Substitutions in a minibinder against a Lentisphaerota acyl carrier protein

The target is an acyl carrier protein from a Lentisphaerota bacterium, a member of the family of small, acidic proteins that hold growing chains during fatty acid synthesis.

Target sequence: MTLEDKVKQIVVESLHSEESQVKLESSFVNDLGADSLDLAELMMNIEDAFKDHIDDNIPESDAEKFETVGSVVEFLRSKGVPEEVN

Starting binder, 82 residues: SARALRAKIETLKAYKQFYIQEAPKKIAALQQAIREGKTGELGRRGTKELIERTKVLGAKIEAYEDGRIRATQRALRRVLSQ

This is the structural model for those sequences.
Amino acid sequence: MTLEDKVKQIVVESLHSEESQVKLESSFVNDLGADSLDLAELMMNIEDAFKDHIDDNIPESDAEKFETVGSVVEFLRSKGVPEEVN
Amino acid sequence: SARALRAKIETLKAYKQFYIQEAPKKIAALQQAIREGKTGELGRRGTKELIERTKVLGAKIEAYEDGRIRATQRALRRVLSQ
């Protein structure tokens, strides 16, 4: 599967969103209704799913910039996560 | 640097304090919604299930933040012990 598909899957599972609502431009808070607890859970799930490419916790300065699904995808690309993932 | 690590510890402690307060606040609001019959599409049962899930998530987040704080404290001690 693609990196984008994997991130969307994690978002759907973490936020209990409908798959059709989860697009790269979707805002976690404004479009998907995430609260602060949901965002914390999402970040923990992203870290766990990509622990082979993230050798520490996501820095708070980076996590604060994650407004949309696409921003998470771009962050993971910057850490060297390949476009084909499992 | 020791200064950067101390600042990170303070930031992580602030995150922990924020999250350990947020779960009880959400639970209290959900309990109030049940009392007022304002549970929406979740219904009474779905709202009770969300309360239980929120308790579990709060504990999970607290443990996660504690782990980050402890790891950062260990890193600080290593820097200071040279």

The site on the target comprises the helical residues S36, L37, D38, A40, E41, M44, N45, E47, E60 and E64 and the loop residues H16, D35, D56 and N57, so that nonpolar side chains lie among many carboxylates. The binder faces it with helices 1 and 2. All structures and binding outcomes described here are computed, not measured. Each variant is made from, and compared with, the best design so far, termed the template.

(1) Q32R replaces a glutamine in binder helix 1 that has no steady contact with the target. The substitution is predicted to leave the binder holding the target about as tightly as before. The arginine also makes no lasting contact, which suggests that positive charge this far from the site does little, even against an acidic partner. The template keeps Q32.

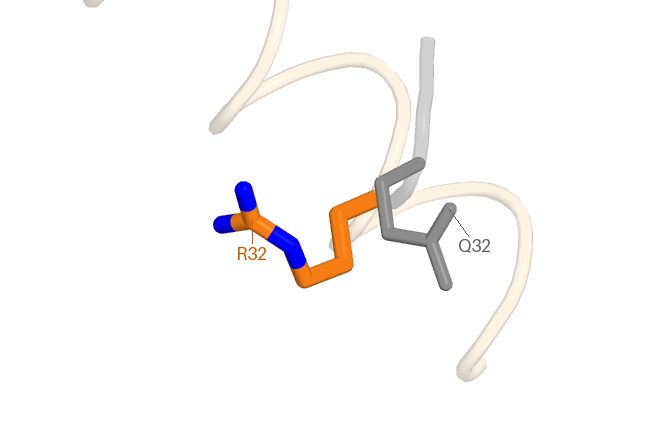
Q32R, with no target residue near enough to draw; throughout the close-ups the old side chain is gray, the new one orange and target residues blue. Dashes in these pictures mark polar contacts in a single prediction; the discussion ignores those that don't recur across predictions.

(2) A23E changes a helix 1 alanine that only grazes target L37. Following the substitution, predicted binding is greatly reduced. The variant cannot be placed on the target with confidence, so its contacts are unknown. A likely explanation is that glutamate brings bulk and charge up against a leucine, where a methyl group fits comfortably. A23 stays.

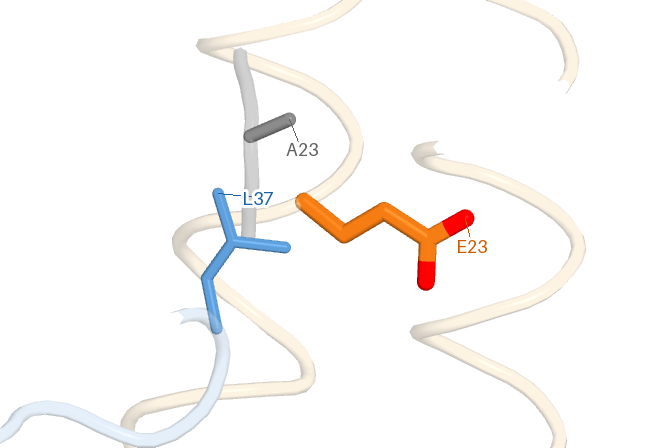
A23E, shown with target L37.

(3) E22L alters a helix 1 glutamate that lies against target L37. Relative to the template, the variant is predicted to bind worse. The leucine touches target S36 as well as L37, and binder K8 gains a salt bridge to target D56. However, binder F18 leaves target S36, binder I61 leaves target A40, and binder Y64 loses its hydrogen bond to target N57. The added local packing may come at the cost of how both helices sit, and the substitution is dropped.

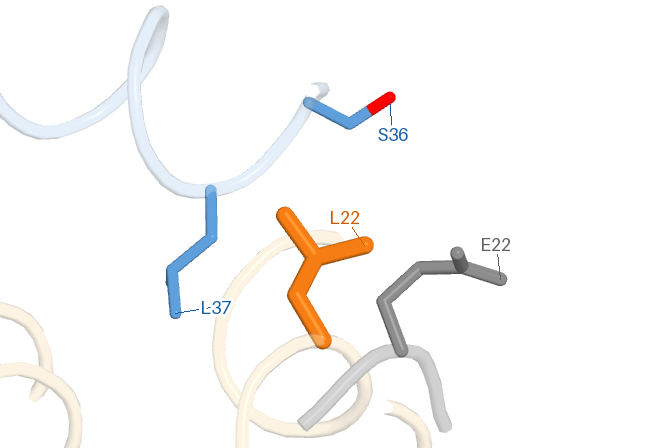
E22L, shown with target S36 and L37.

(4) F18V exchanges the helix 1 phenylalanine that rests on target S36. In the predictions, this seems to hurt binding. Valine makes no steady contact with the target, and a new hydrogen bond from binder R68 to target N57 does not make up the difference. The position appears to need a side chain long enough to reach the serine, so F18 is retained.

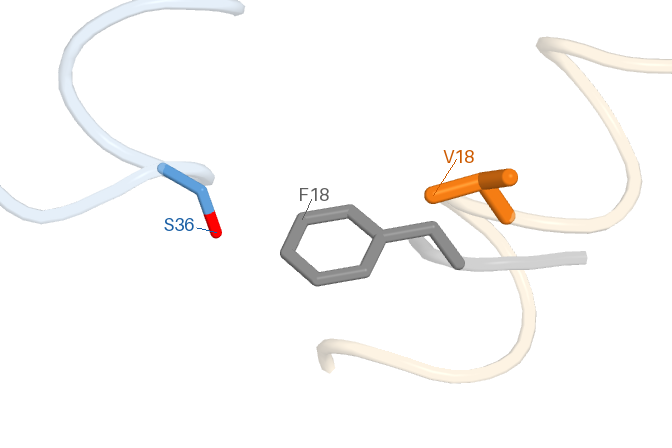
F18V, shown with target S36.

(5) I61R replaces the helix 2 isoleucine that packs against target L37 and A40. With this substitution in the binder, the target is expected to find it a far looser partner. No reliable arrangement of the complex emerges. Although the target is acidic overall, this spot is nonpolar, and a long, charged side chain probably cannot be buried there. The template keeps I61.

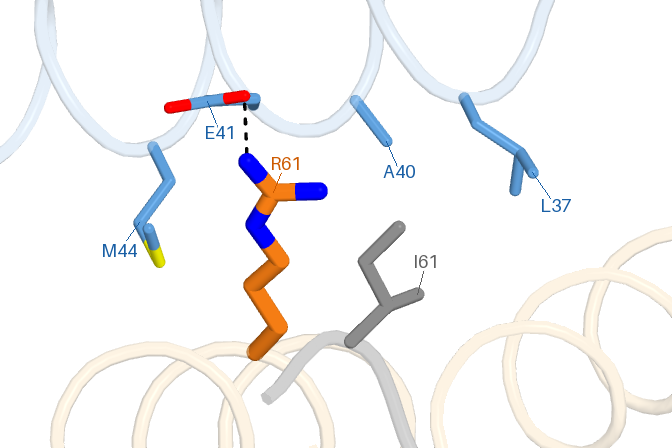
I61R, shown with target L37, A40, E41 and M44.

(6) E22P returns to the helix 1 glutamate beside target L37. It is predicted to leave the binder holding the target much less tightly. The modelling does not settle on a bound position. Proline lacks the backbone NH needed for helical hydrogen bonding, and it may distort helix 1 just where it meets the target. It is not carried forward.

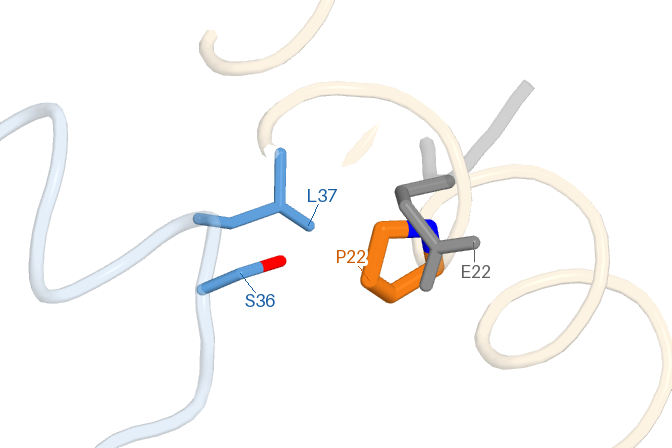
E22P, shown with target S36 and L37.

(7) Y64I changes a helix 2 tyrosine that lies against target M44 and E47 and hydrogen bonds to target E47 and N57. Following the substitution, computed binding falls sharply. The variant has no dependable placement on the target. Isoleucine remains hydrophobic but has neither the broad ring nor the hydroxyl, so it presumably cannot cover the methionine while reaching the polar groups beyond. Y64 stays.

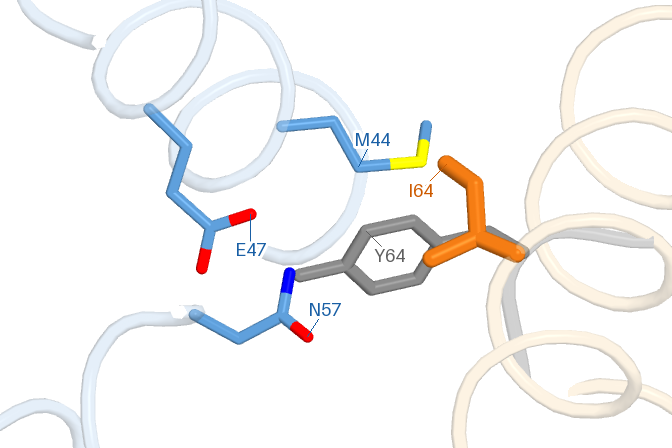
Y64I, laid onto the earlier design's pose and shown with target M44, E47 and N57.

(8) R68F replaces a helix 2 arginine that rests on target N57 and forms a salt bridge with target E60. Relative to the template, the variant is predicted to bind far worse. The phenylalanine packs against target D56 and N57, but the salt bridge is gone, as is the hydrogen bond from binder Y64 to target N57. A nonpolar ring seems a poor exchange for a cation in such polar, acidic surroundings. R68 is retained.

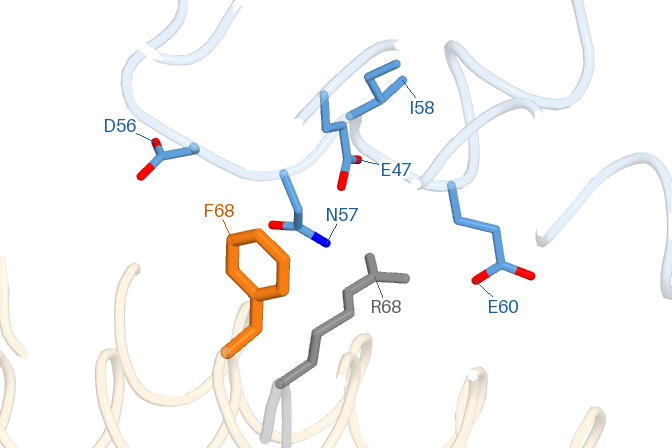
R68F, shown with target E47, D56, N57, I58 and E60.

(9) L57V shortens the helix 2 leucine that contacts target L37 and E41. The change seems to weaken predicted binding. Valine still touches target E41 but no longer reaches L37, and binder I61 also loses contact with that leucine. The shorter side chain probably loosens the hydrophobic cluster around target L37, and it is also less favorable in a helix. The template keeps L57.

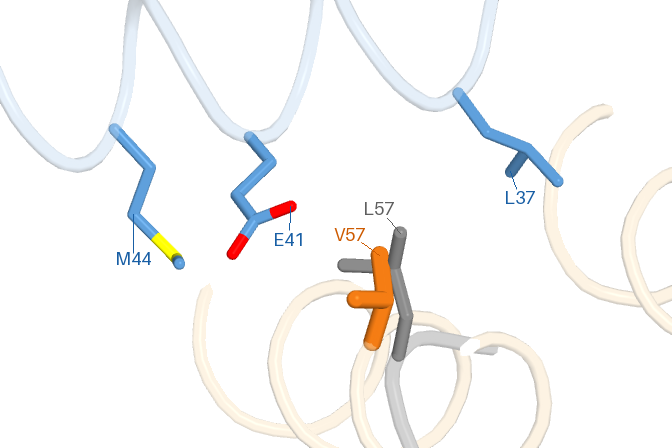
L57V, shown with target L37, E41 and M44.

(10) R68P again alters the helix 2 arginine that touches target N57 and pairs with target E60. The target is predicted to find this variant a much looser partner. Its position on the target is too uncertain for contacts to be assigned. Proline removes the positive charge, as phenylalanine does, and may also disturb the helix about a turn from binder Y64. The substitution is dropped.

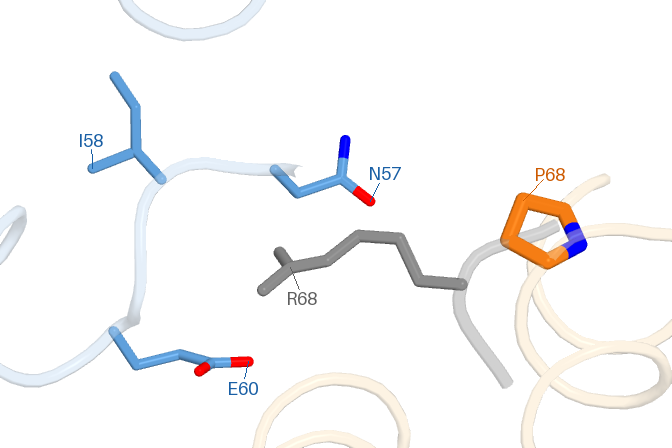
R68P, laid onto the earlier design's pose and shown with target N57, I58 and E60.

(11) K26R exchanges a helix 1 lysine that forms a salt bridge with target D35 and lies against target L37. It is expected to leave the binder gripping the target less tightly. The arginine preserves these interactions and adds a salt bridge to target D38, so the contacts do not explain the result. An extra ion pair in a model is evidently no guarantee of a better prediction. K26 stays.

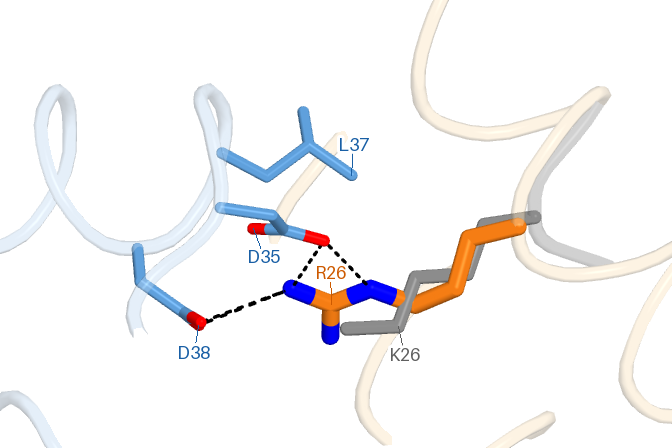
K26R, shown with target D35, L37 and D38.

(12) Y64V revisits the helix 2 tyrosine that spans target M44, E47 and N57. Following the substitution, modelled binding is greatly reduced. As with isoleucine, no trustworthy complex is obtained. Both results suggest that a short, branched aliphatic residue cannot stand in for this tyrosine, although they do not separate the value of the ring from that of the hydroxyl. Y64 is retained.

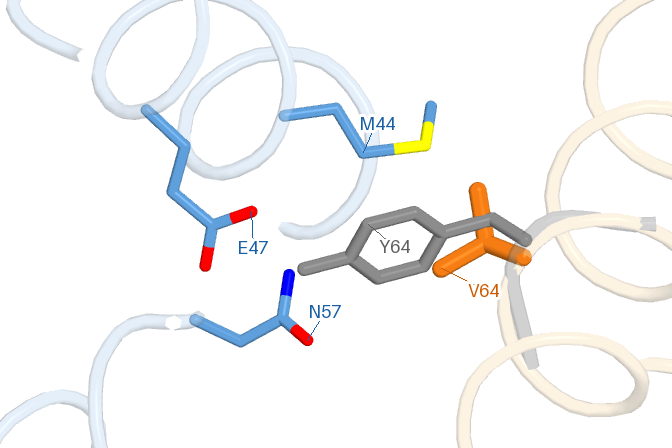
Y64V, laid onto the earlier design's pose and shown with target M44, E47 and N57.

(13) P24A replaces a proline within helix 1 that makes no steady contact with the target. Relative to the template, the variant is predicted to bind better. The alanine does not engage the target either, but nearby binder E22 gains a hydrogen bond to target S36. The benefit is therefore likely to be indirect: alanine restores a backbone NH and favors a regular helix, which may present the neighboring side chains better. This variant becomes the template.

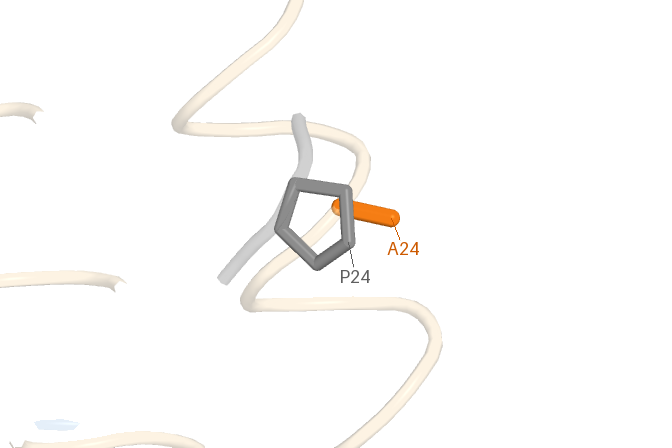
P24A, with no target residue near enough to draw.

(14) E65Y changes a helix 2 glutamate that sits close to the like charge of target E60. The substitution seems to help predicted binding. The tyrosine packs against target E60 and hydrogen bonds to it. Elsewhere, binder Y19 gains contact with target S36 relative to the template, and binder R68 gains a hydrogen bond to target N57. Relief of charge repulsion and the new contacts probably both contribute, though this variant cannot distinguish them. The template now carries P24A and E65Y.

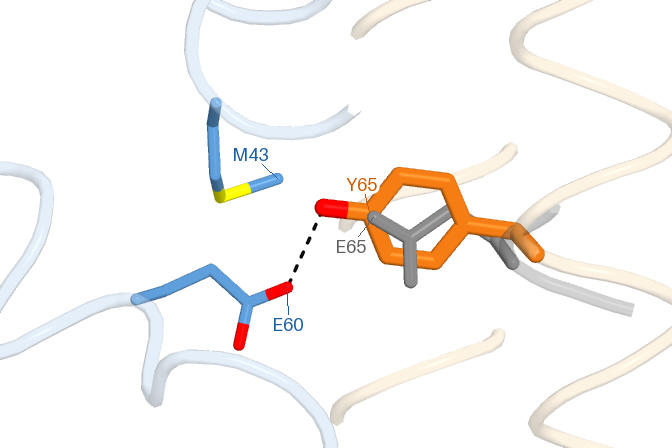
E65Y, shown with target M43 and E60.

(15) Y19L replaces the helix 1 tyrosine that lies over target S36 and A40. If it is built into the binder, the target is expected to find a looser partner. Leucine keeps those contacts and also touches target L37, while binder R53 comes to rest on target H16. Against this, binder E22 loses its hydrogen bond to target S36, binder K60 its salt bridge to target E41, and binder I61 its contact with target L37. The larger ring may hold the helices in a position that suits these other residues. Y19 stays.

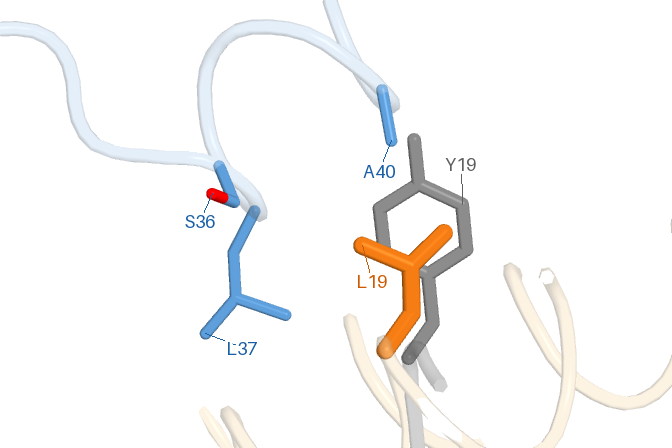
Y19L, shown with target S36, L37 and A40.

(16) R68Y alters the helix 2 arginine, which now packs on and hydrogen bonds to target N57 while pairing with target E60. It is predicted to leave the binder holding the target less tightly. The tyrosine lies against target D56 and N57 and hydrogen bonds to target E47 and the N57 backbone. Binder K8 gains polar contacts with target D56 and N57, and binder K26 gains packing on target L37. Yet the salt bridge to target E60 disappears, along with the hydrogen bond from binder Y64 to target N57 and the packing of binder Y65 on target E60. Every replacement tried here removes the positive charge and fares worse, suggesting that the ion pair matters. R68 is retained.

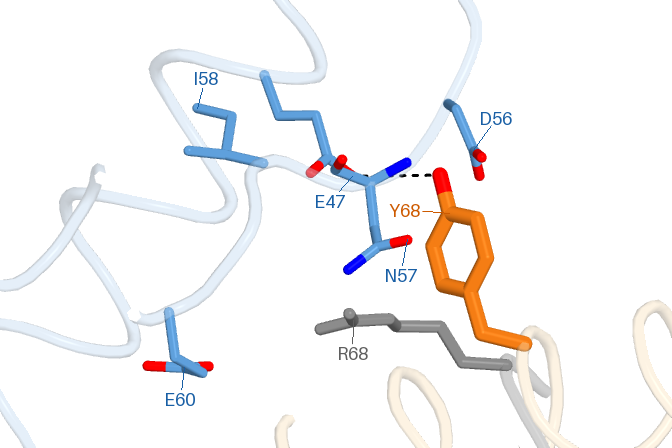
R68Y, shown with target E47, D56, N57, I58 and E60.

(17) E22Q neutralizes the helix 1 glutamate, which now hydrogen bonds to target S36 and touches target L37. Following the substitution, predicted binding is essentially unaltered. Glutamine keeps the contact with target L37 but not the hydrogen bond. Neither that bond nor the negative charge appears essential, which also suggests that the bond alone does not account for the effect of P24A. The template is unchanged.

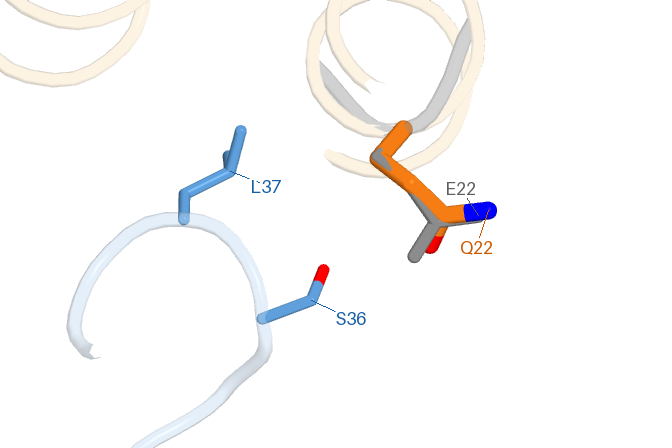
E22Q, shown with target S36 and L37.

(18) E22Y places an aromatic ring at the same helix 1 position, where glutamate meets target S36 and L37. Relative to the template, the variant is expected to bind about the same. The tyrosine spreads across target D35, S36 and L37 but gives up the hydrogen bond. The position seems to accept varied side chains with a polar end, although leucine and proline were tried on an earlier template and the comparison is indirect. E22 stays.

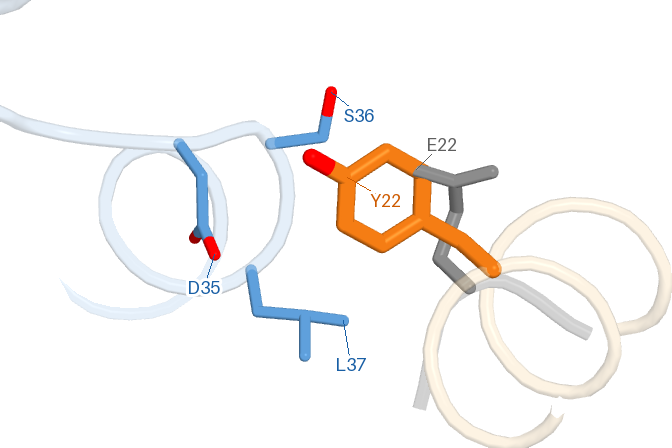
E22Y, shown with target D35, S36 and L37.

(19) I61E replaces the helix 2 isoleucine that sits on target L37 and A40. In the predictions, this seems to hurt binding severely. No bound arrangement is modelled with confidence. Because arginine fares similarly, the likely problem is placing a charge of either sign on this nonpolar patch, and repulsion from nearby target E41 may add to it. I61 is retained.

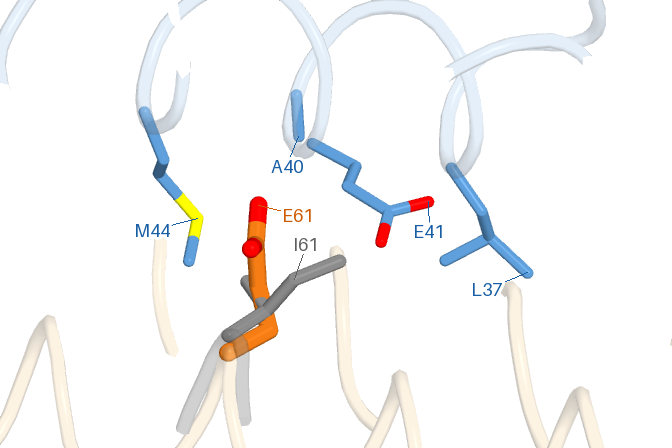
I61E, laid onto the earlier design's pose and shown with target L37, A40, E41 and M44.

The best design overall is variant 14, which carries P24A and E65Y. It is predicted to bind far better than the starting design, and its interface is modelled with confidence.

Final binder: SARALRAKIETLKAYKQFYIQEAAKKIAALQQAIREGKTGELGRRGTKELIERTKVLGAKIEAYYDGRIRATQRALRRVLSQ

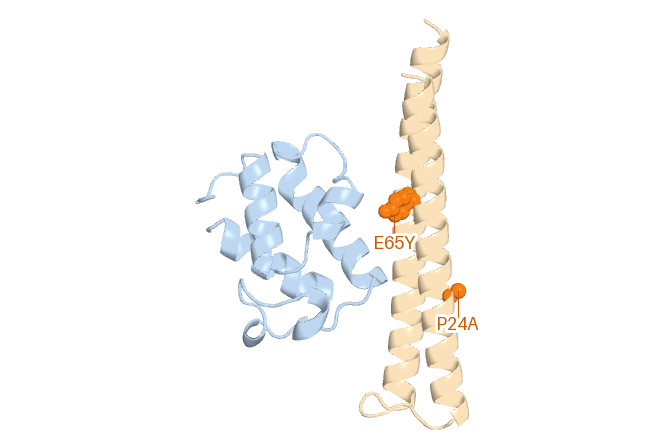
The whole final complex, with the target in pale blue, the binder in pale orange and the side chains that differ from the start as orange spheres.

Against this target, the predictions favor a nonpolar center built around target L37 and A40, with isoleucine at binder position 61, the reach of leucine at 57 and a small alanine at 23. They favor aromatic residues at binder positions 18 and 19 over target S36, and tyrosine at 64 to cover target M44 while hydrogen bonding to E47 and N57. At the acidic margins, they prefer binder K26 opposite target D35, and binder R68 together with the uncharged, hydrogen-bonding Y65 opposite target E60. Binder position 22 accepts glutamate, glutamine or tyrosine, and position 32 appears to matter little.

The predictions disfavor charge at binder position 61, glutamate at 23 or 65, leucine at 22, smaller aliphatic residues at 18, 19, 57 or 64, and loss of the arginine at 68. They also disfavor proline in the binding helices, even at position 24, which makes no steady contact with the target. Added contacts do not by themselves improve predicted binding, especially when existing ones are lost elsewhere.